The surface that the binder covers here is mostly helical, with one short loop, and belongs to a bacterial carboxymuconolactone decarboxylase-like domain-containing protein. The binder is an antibody Fv, a heavy and a light variable domain. Each trial below alters the best design so far. The structures and the shifts in binding alike are computed by a prediction model; nothing has been tested at the bench.

Target sequence: MGEQTALNQKRMELLKKFRSAAPDFMAAEFGVLQKVYSEGALAVKVKRLMSLAIALRAGCINCILSQTQYALDAGATREEILETIEVVVAMSGTTGIAESLRVIEYLDEQGKL

Starting design: VH: DVQLQESGPSLVKPSQTLSLTCSVTGDALKIDIVSWIRKFPGNRLEYMGYVHTSGGRNYNPSLKSRISITRDTSKNQYYLDLNSVTTEDTATYYCANLNLDYWGQGTLVTVSA VL: DIVLTQSPATLSVTPGNSVSLSCRASQSSEYYVHWYQQKSHESPRLLIKAETQRASGIPSRFSGSGSGTDFTLSINSVETEDFGMYFCQQDGIDRATFGGGTKLEIK

Predicted starting complex, target first:
């Protein structure tokens, strides 16, 4: 199992533990996510690519991995993900490149680079 | 407590649109999302999609070209439209909340020439 | 998309005996698997939430276990009222996913 894939599996396991530890709070948080990540004025795919860009700007490892996978699940193509990275780099310079290497490795591990 | 009840025609002809209503009564403020689920004659369940009270929606990709789920929050009513039905759409249709702990009674819809 | 595969499709049992029903997810996820019972002419009834927690009012002979991709519903000392359909269901932000079901019937 690749390194980024293993980190993402750990994230998923810990998120289930958090949901068990704080069920009312996490249910409310999931309600916000259910509202946000439904089809509306913006397609869910677009919202996921926006979320990936935000995650890359923040440098949040768990967020980068989850939003990359969520974008793939919403039908984002390799090209759409790479263009999202281009936007991040335009806004963030070399730190955007450095953070995006995690996306590159994750896609490579999934056979989607 | 919350009660959900499905209503609509029990017989629909092929190529027509199946239209059902879910009426929510009791403590309707507990319902932020109404889901539609159907059970085929072979006892298989299929999650069809949902609508959030704010209007956001998510549909099962297998139905995406034919399905519409809408709502009228002033009436606490939620609507399922399934276009271009065939005999394979014969099923018992249920509405439920997203957590699937409040279910309607179900309504059998037969699609037959 | 995650596919939930339930096995066996049909399970014949004599009342008093114990059974285990299997649900396998095509991949692991952050979403819980829940278990439902559906008797003839009734809506589905939540039995086990979050893989292991009995829902309110569910007899202690029902239990759930498993993690990752493999989940099990166990019924100790099956009673005649337990016959019917059993479904696993995985929750999610954008949908719920159901397994194909296991029919529990009298032997």
């Amino acid at each position: 199992m690749g390194e980024q894939t293993a980190l993402n599996q750990k994230r998923m396991e810990l998120l289930k533990k958090f949901r068990s530890a704080a069920p009312d709070f996490m249910a409310a948080e999931f309600g916000v996510l259910q509202k946000v990540y439904s089809e509306g004025a913006l397609a869910v795919k677009v919202k996921r690519l926006m979320s990936l860009a935000i995650a890359l700007r923040a440098g949040c490892i768990n967020c980068i991995l989850s939003q990359t996978q969520y974008a793939l699940d919403a039908g984002a193509t390799r090209e759409e993900i790479l263009e999202t990275i281009e936007v991040v780099v335009a806004m963030s310079g070399t730190t955007g490149i450095a953070e995006s290497l995690r996306v590159i490795e994750y896609l490579d591990e999934q056979g989607k680079l | 407590d919350v009660q959900l009840q499905e209503s609509g025609p029990s017989l629909v002809k092929p190529s027509q649109t199946l239209s059902l209503t879910c009426s929510v009564t009791g403590d309707a403020l507990k319902i932020d999302i109404v889901s539609w689920i159907r059970k085929f004659p072979g006892n298989r369940l299929e999650y069809m999609g949902y609508v959030h009270t704010s209007g956001g929606r998510n549909y099962n990709p297998s139905l995406k070209s034919r399905i519409s789920i809408t709502r009228d929050t002033s009436k606490n009513q939620y609507y399922l439209d399934l276009n271009s039905v065939t005999t394979e759409d014969t099923a018992t249709y249920y509405c439920a909340n997203l957590n699937l702990d409040y279910w309607g009674q179900g309504t059998l819809v037969t699609v037959s020439a | 998309d995650i596919v939930l595969t339930q096995s066996p499709a049909t399970l014949s049992v004599t009342p008093g005996n114990s059974v285990s029903l299997s649900c396998r997810a095509s991949q692991s996820s952050e979403y819980y698997v829940h278990w439902y019972q559906q008797k003839s002419h009734e809506s589905p009834r939540l039995l086990i939430k979050a893989e292991t927690q009995r829902a309110s009012g569910i007899p202690s002979r029902f239990s759930g276990s498993g993690s990752g991709t493999d989940f099990t519903l166990s019924i100790n000392s099956v009673e005649t009222e337990d016959f019917g359909m059993y479904f696993c269901q995985q929750d999610g932000i954008d949908r719920a996913t159901f397994g194909g079901g296991t029919k529990l019937e009298i032997k």

Residues are numbered sequentially along each chain. The light chain lies over target helices that offer charge (Arg11, Lys16, Arg19) and grease (Leu15, Phe30, Leu33). The heavy chain covers Gln34 and Lys35 at a helix end and the loop Tyr37, Ser38 and Glu39.

### Trial 1: light Tyr32

Can light tyrosine 32 to asparagine be regarded as beneficial for the predicted engagement of the target?

No, it is predicted to be strongly detrimental, and the starting design stays in place. Tyr32, in CDR-L1, packs on target Lys16 and Arg19, and its side chain hydrogen-bonds to Ser20 and to the backbone of Lys16 and Ser20. The model finds no trustworthy placement for Asn32. Asparagine is polar too, but it is smaller and has no ring, so it probably cannot fill the same space.

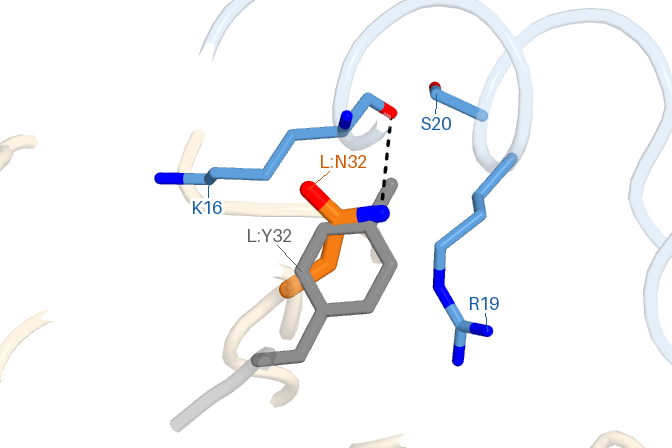
Light tyrosine 32 to asparagine beside target Lys16, Arg19 and Ser20, with the old side chain gray, the new one orange and the target blue. Only one of the repeated predictions is pictured each time, with dashes for its possible hydrogen bonds; the description keeps to bonds found in a majority of the models.

### Trial 2: heavy Gly56 and Arg57

Does the variant with heavy glycine 56 to histidine and heavy arginine 57 to alanine outperform the best design so far at predicted binding?

No, it is expected to underperform by a wide margin, so neither swap is kept. Both residues sit in CDR-H2. Gly56 only grazes target Ser38 and Glu39, while Arg57 packs on Glu39 and hydrogen-bonds to its backbone through both side chain and backbone. The new pose is too uncertain to read. Alanine cannot replace arginine's side-chain hydrogen bond, which may contribute, but the pair does not show which swap does the harm.

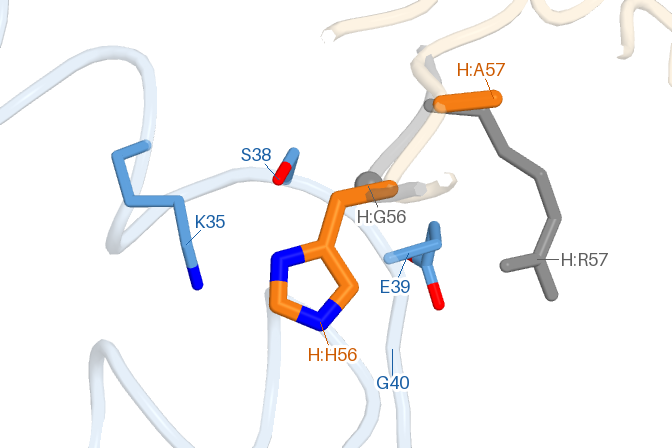
Heavy glycine 56 to histidine and arginine 57 to alanine, laid onto the earlier design's pose, near target Lys35, Ser38, Glu39 and Gly40.

### Trial 3: light Tyr31 and Ile93

I'd be very thankful if you could tell me whether the variant with light tyrosine 31 to serine and light isoleucine 93 to valine loses or gains predicted affinity relative to the best design so far.

It loses predicted affinity, and the design carried forward does not change. In CDR-L1, Tyr31 packs on target Phe30; Ser31 gives that up, though its backbone now hydrogen-bonds to Lys16. In CDR-L3, Val93 still packs on Phe30, Leu33 and Gln34, as Ile93 does. The lost aromatic ring is the likelier cause, but the two swaps were not separated.

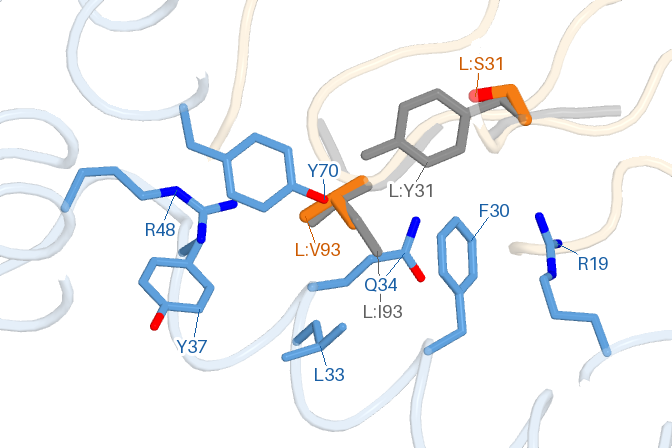
Light tyrosine 31 to serine and isoleucine 93 to valine, with target residues including Arg19, Phe30, Leu33 and Gln34.

### Trial 4: heavy Gly56

Does heavy glycine 56 to serine leave the predicted binding affinity of the binder intact?

No, predicted affinity drops sharply, and glycine stays. This is the CDR-H2 residue that skims target Ser38 and Glu39 without a real side-chain contact. With Ser56 the model settles on no reliable pose, so there are no new contacts to compare. Since serine is small, the inference is that the loop has little room here, or needs glycine's flexibility.

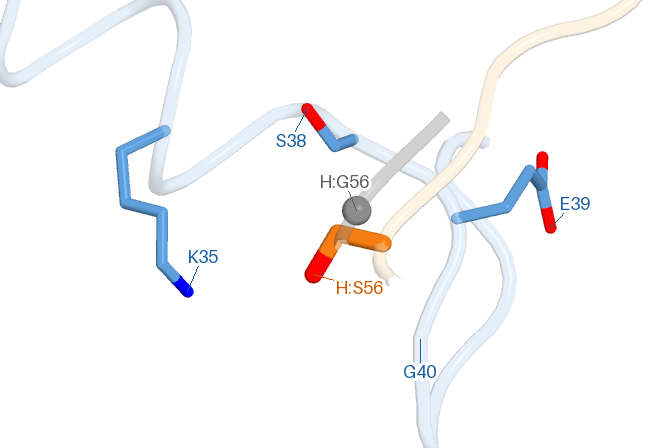
Heavy glycine 56 to serine near target Lys35, Ser38, Glu39 and Gly40.

### Trial 5: light Gly92

If the light glycine 92 to proline variant were made, would it be expected to lose grip on the target?

Yes, its grip is predicted to loosen greatly, and the swap is dropped. Gly92, in CDR-L3, lies lightly against target Gln34. Pro92 has no lasting contact, and the neighboring light Asp91 loses its salt bridge with target Arg19. Proline is rigid where glycine is flexible, so it may well force this loop into a different shape.

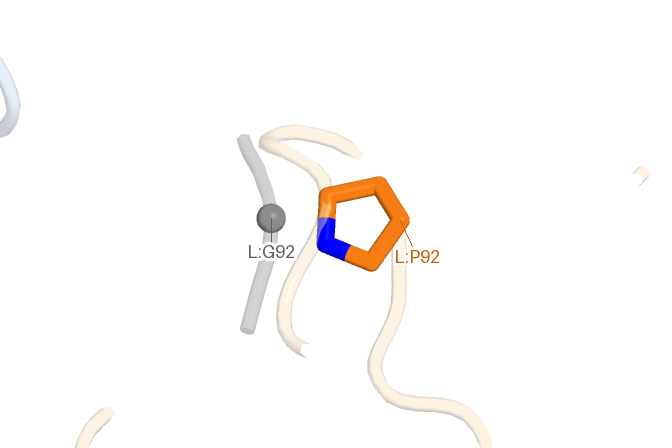
Light glycine 92 to proline, with no target residue close enough to be drawn.

### Trial 6: heavy Asn58 and light Tyr31

Which better describes the variant with heavy asparagine 58 to histidine and light tyrosine 31 to tryptophan: a stronger predicted binder than the best design so far, or a weaker one?

A weaker one, by prediction, so both positions revert. Asn58, in CDR-H2, packs on target Ser38 and its side chain hydrogen-bonds to the backbone of Tyr37; His58 holds neither contact. Heavy Tyr50 also loses its hydrogen bond to the backbone of Gln34. Trp31 still packs on Phe30. The contacts therefore point toward histidine's poorer fit in the loop, though the pairing leaves that unproven.

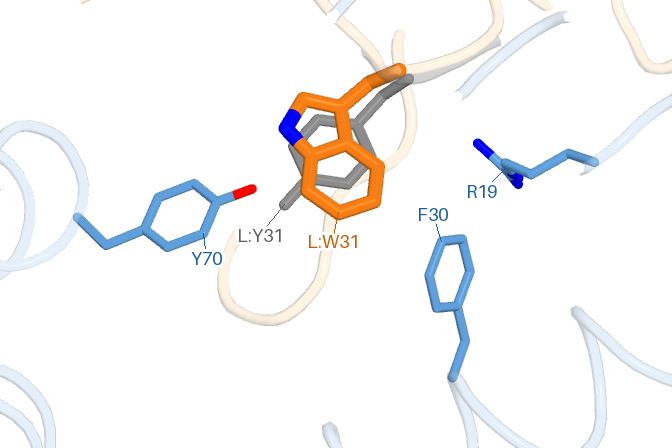
Light tyrosine 31 to tryptophan beside target Arg19, Phe30 and Tyr70.

### Trial 7: heavy Ser54

Can heavy serine 54 to aspartate be regarded as beneficial for the predicted engagement of the target?

No, it is predicted to be detrimental, and serine is retained. Ser54, in CDR-H2, packs on target Lys35. Asp54 forms a salt bridge with that same lysine, which looks like an improvement on paper. The contacts do not explain the decline; they show only that an added charge pair does not guarantee a better prediction.

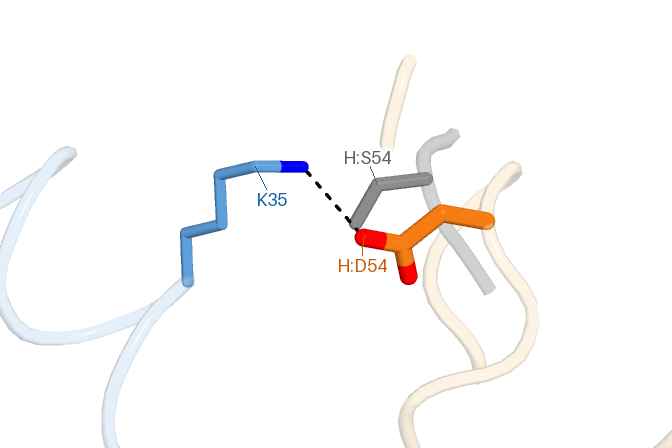
Heavy serine 54 to aspartate beside target Lys35.

### Trial 8: heavy Ser54 and light Glu51

Does the variant with heavy serine 54 to isoleucine and light glutamate 51 to alanine outperform the best design so far at predicted binding?

No, it is predicted to fall far behind, and neither swap goes forward. Ser54 packs on target Lys35, and Glu51, in CDR-L2, forms a salt bridge with Lys16. The model commits to no pose for the variant. Alanine has no charge with which to pair Lys16, a plausible part of the loss, but the share owed to each swap is unknown.

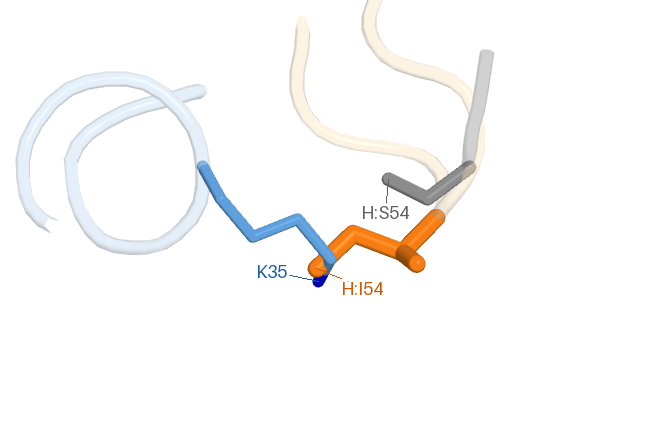
Heavy serine 54 to isoleucine, laid onto the earlier design's pose, beside target Lys35.

### Trial 9: heavy Ser54

I'd be very thankful if you could tell me whether the heavy serine 54 to methionine variant loses or gains predicted affinity relative to the best design so far.

It loses predicted affinity, and the design is left as it was. Met54 packs on target Lys35 just as Ser54 does, so the contacts give no reason for the drop. Perhaps the longer, greasy side chain is simply poorly suited to a spot beside a charged lysine.

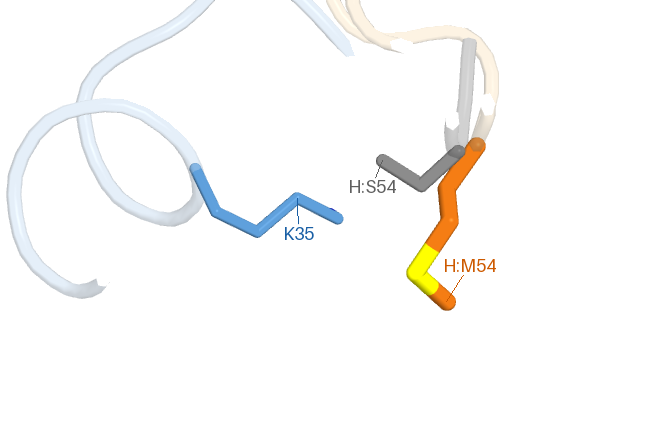
Heavy serine 54 to methionine beside target Lys35.

### Trial 10: heavy Ile33 and Gly56

Does the pair heavy isoleucine 33 to histidine and heavy glycine 56 to histidine leave the predicted binding affinity of the binder intact?

No, predicted affinity drops heavily, and both original residues remain. Ile33, in CDR-H1, packs on target Gln34; Gly56 merely brushes Ser38 and Glu39. No dependable pose emerges for either histidine. Crowding at position 56 is a reasonable suspect, since serine alone also fares far worse there, but this trial cannot settle what histidine 33 does.

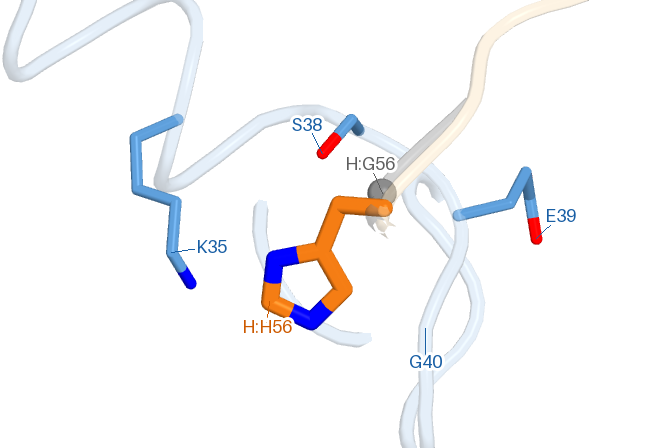
Heavy glycine 56 to histidine, laid onto the earlier design's pose, near target Lys35, Ser38, Glu39 and Gly40.

### Trial 11: light Asp91

If the light aspartate 91 to glutamine variant were made, would it be expected to lose grip on the target?

No, its grip is predicted to tighten, and Gln91 joins the best design so far. Asp91, in CDR-L3, forms a salt bridge with target Arg19. Gln91 gives that up and packs on Phe30 instead. Elsewhere, heavy Asn99 gains a hydrogen bond to Gln34 and light Tyr31 now packs on Arg19, while heavy Leu98 leaves Gln34. An uncharged side chain probably sits more comfortably against the phenylalanine.

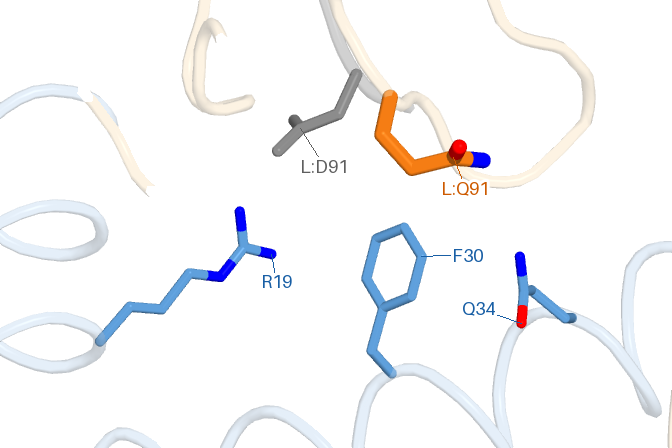
Light aspartate 91 to glutamine beside target Arg19, Phe30 and Gln34.

### Trial 12: light Tyr32

Which better describes the light tyrosine 32 to leucine variant: a stronger predicted binder than the best design so far, or a weaker one?

A weaker one, by prediction, so the design with Gln91 continues unchanged. Leu32 still packs on target Lys16 and Arg19, but Tyr32's hydrogen bonds to Ser20 and to the backbone of Lys16 and Ser20 are gone. Heavy Asn99 also loses its hydrogen bond to Gln34, while heavy Leu98 packs there again. Leucine has no polar group, which likely accounts for at least part of the decline.

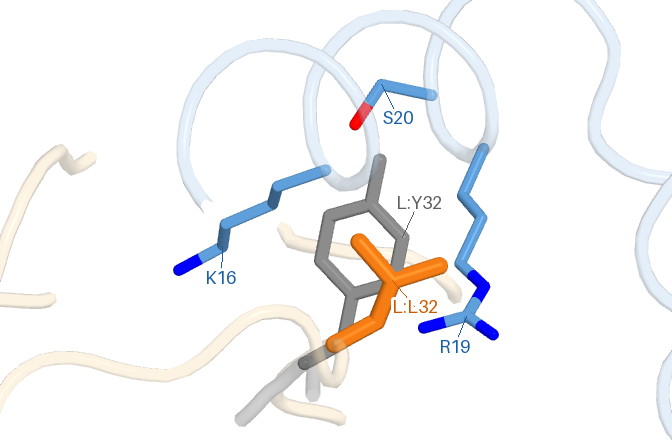
Light tyrosine 32 to leucine beside target Lys16, Arg19 and Ser20.

### Trial 13: heavy Asn58 and light Tyr32

Can the pair heavy asparagine 58 to leucine and light tyrosine 32 to arginine be regarded as beneficial for the predicted engagement of the target?

No, it is predicted to be severely detrimental, and neither swap is adopted. Asn58 contacts target Tyr37 and Ser38, and Tyr32 contacts Lys16, Arg19 and Ser20. The model cannot place the new side chains with confidence. Arg32 would bring positive charge toward Lys16 and Arg19, which may repel it, but leucine 58 could be equally to blame.

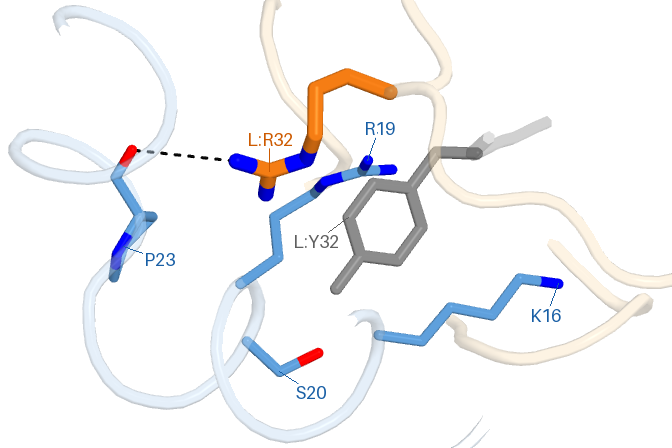
Light tyrosine 32 to arginine beside target Lys16, Arg19, Ser20 and Pro23.

### Trial 14: light Tyr31

Does the light tyrosine 31 to phenylalanine variant outperform the best design so far at predicted binding?

No, it is predicted to underperform, and tyrosine stays. Tyr31 packs on target Arg19 and Phe30. Phe31 keeps neither contact, though its backbone hydrogen-bonds to Lys16. Next to it, light Tyr32 moves onto Phe30 and loses its packing on Lys16 and its hydrogen bonds to Ser20 and the Lys16 backbone. Only a hydroxyl has been removed, so that group probably helps keep the loop in place.

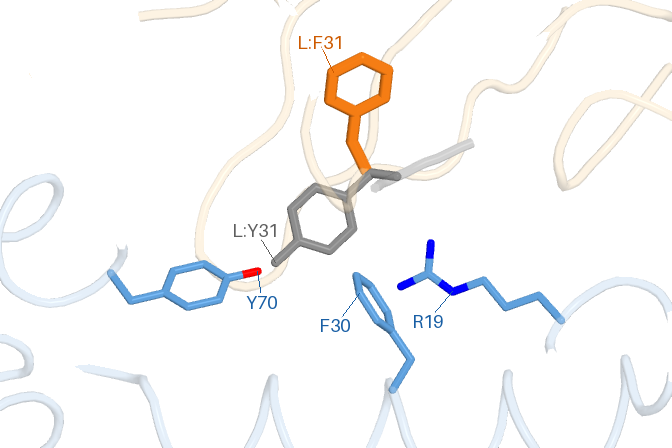
Light tyrosine 31 to phenylalanine beside target Arg19, Phe30 and Tyr70.

### Trial 15: heavy Ser54 and light Ser29

I'd be very thankful if you could tell me whether the variant with heavy serine 54 to glutamine and light serine 29 to tyrosine loses or gains predicted affinity relative to the best design so far.

It loses a great deal of predicted affinity, and both serines are kept. Gln54 packs on target Lys35 and adds a hydrogen bond to it. Tyr29, in CDR-L1, packs on Tyr70, where Ser29 only skimmed Met12 and Lys16. Light Arg95 also gains a hydrogen bond to the backbone of Asp73. Against this, light Tyr32 leaves Lys16 for Phe30, and heavy Asn99 loses its hydrogen bond to Gln34. The bulk of Tyr29 may disturb its own loop, but the swaps are not separated.

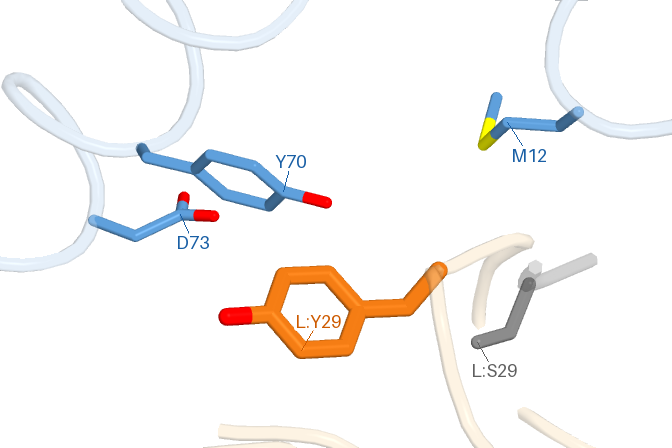
Light serine 29 to tyrosine beside target Met12, Tyr70 and Asp73.

### Trial 16: light Gly92

Does light glycine 92 to leucine leave the predicted binding affinity of the binder intact?

No, predicted affinity actually increases, and Leu92 is carried forward with Gln91. Leu92 itself just touches target Phe30. Around it, heavy Tyr50 packs on Gln34 and light Tyr32 on Phe30, while light Tyr31 loses its packing on Arg19 and Phe30, and Tyr32 its hydrogen bond to the Lys16 backbone. With gains and losses this mixed, the contacts explain little; a greasy side chain near Phe30 is at least compatible chemistry.

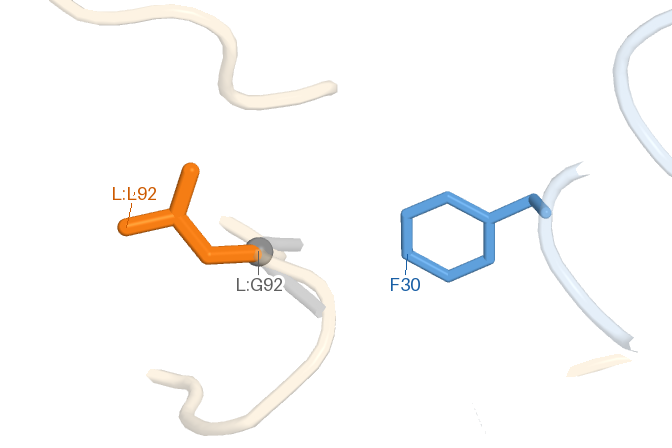
Light glycine 92 to leucine beside target Phe30.

### Trial 17: light Ser28 and Glu30

If the variant with light serine 28 to asparagine and light glutamate 30 to aspartate were made, would it be expected to lose grip on the target?

No, its grip is predicted to tighten, and both swaps enter the best design so far. In CDR-L1, Ser28 has no stable contact, whereas Asn28 hydrogen-bonds to target Gln9. Asp30 keeps Glu30's salt bridge with Arg11, packing on Leu15 and hydrogen bonds to Arg19 and Tyr70, but gives up packing on Met12 and Tyr70. Light Tyr31 gains a backbone hydrogen bond to Arg19; heavy Tyr50 no longer packs on Gln34. Asparagine's longer polar side chain may help, but the pair shares the credit.

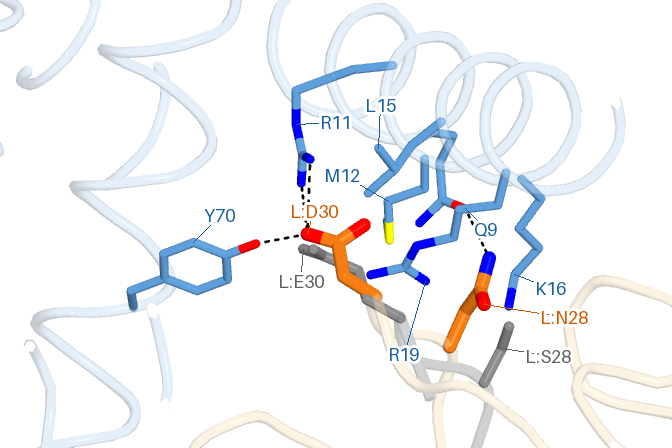
Light serine 28 to asparagine and glutamate 30 to aspartate, with target residues including Gln9, Arg11, Leu15 and Tyr70.

### Trial 18: heavy Tyr50 and light Asp30

Which better describes the variant with heavy tyrosine 50 to isoleucine and light aspartate 30 to glutamate: a stronger predicted binder than the best design so far, or a weaker one?

A weaker one, by prediction, and neither swap is kept. Tyr50, in CDR-H2, packs on target Ser38 and its side chain hydrogen-bonds to the backbone of Gln34; Ile50 has no steady contact. Heavy His52 picks up a hydrogen bond to that backbone and heavy Leu98 packs on Gln34, but heavy Ile33 and Asn99 lose their contacts with it. Glu30 keeps the salt bridge with Arg11 and regains Met12 and Tyr70. Isoleucine's lack of a hydroxyl is the likelier weakness, though the swaps came together.

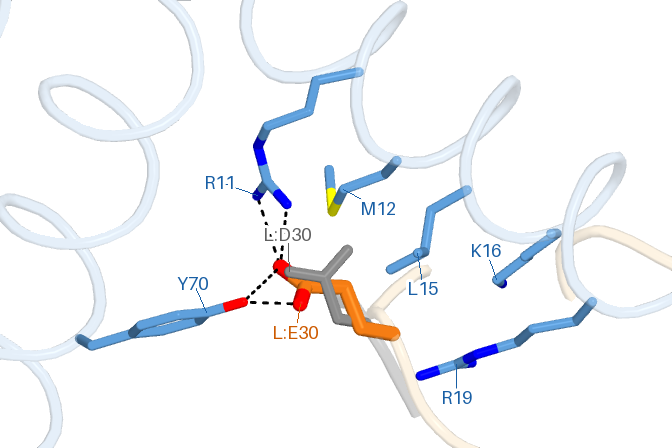
Light aspartate 30 to glutamate beside target Arg11, Met12, Leu15, Lys16, Arg19 and Tyr70.

### What this target wants from a binder

The best design overall is the one from trial 17, with light Asn28, Asp30, Gln91 and Leu92. It is predicted to bind far better than the starting design.

Final design: VH: DVQLQESGPSLVKPSQTLSLTCSVTGDALKIDIVSWIRKFPGNRLEYMGYVHTSGGRNYNPSLKSRISITRDTSKNQYYLDLNSVTTEDTATYYCANLNLDYWGQGTLVTVSA VL: DIVLTQSPATLSVTPGNSVSLSCRASQNSDYYVHWYQQKSHESPRLLIKAETQRASGIPSRFSGSGSGTDFTLSINSVETEDFGMYFCQQQLIDRATFGGGTKLEIK

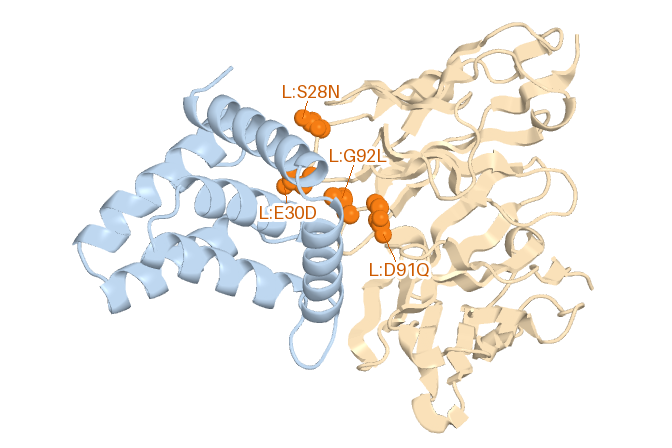
The whole final complex, with the target pale blue, the binder pale orange and the side chains that differ from the start shown as orange spheres.

On the light chain, the predictions favor tyrosine at 32: asparagine and leucine each do worse alone, and arginine does worse in a pair. A ring with a hydroxyl also looks best at 31, since phenylalanine alone falls short. Position 30 wants an acid to pair with target Arg11; aspartate and glutamate both do so, and which is better remains open. Asparagine at 28 can reach Gln9, but its benefit was seen only together with Asp30. Near Phe30, neutral glutamine is favored over aspartate at 91, and position 92 accepts leucine but not proline.

On the heavy chain, the predictions favor small side chains where CDR-H2 meets the target. Glycine at 56 looks essential, as even serine is costly. Serine at 54 outdoes aspartate and methionine, and isoleucine and glutamine also fail there, though only in pairs. Tyr50 and Asn58, whose side chains hydrogen-bond to the target's backbone, look worth keeping, but every swap at either came with a partner. The same doubt covers heavy Ile33 and Arg57 and light Glu51.

What to avoid, then, is bulk or stiffness in tight loops, and trust in any single new contact: a salt bridge to Lys35 accompanies a worse prediction, while losing one to Arg19 accompanies a better one.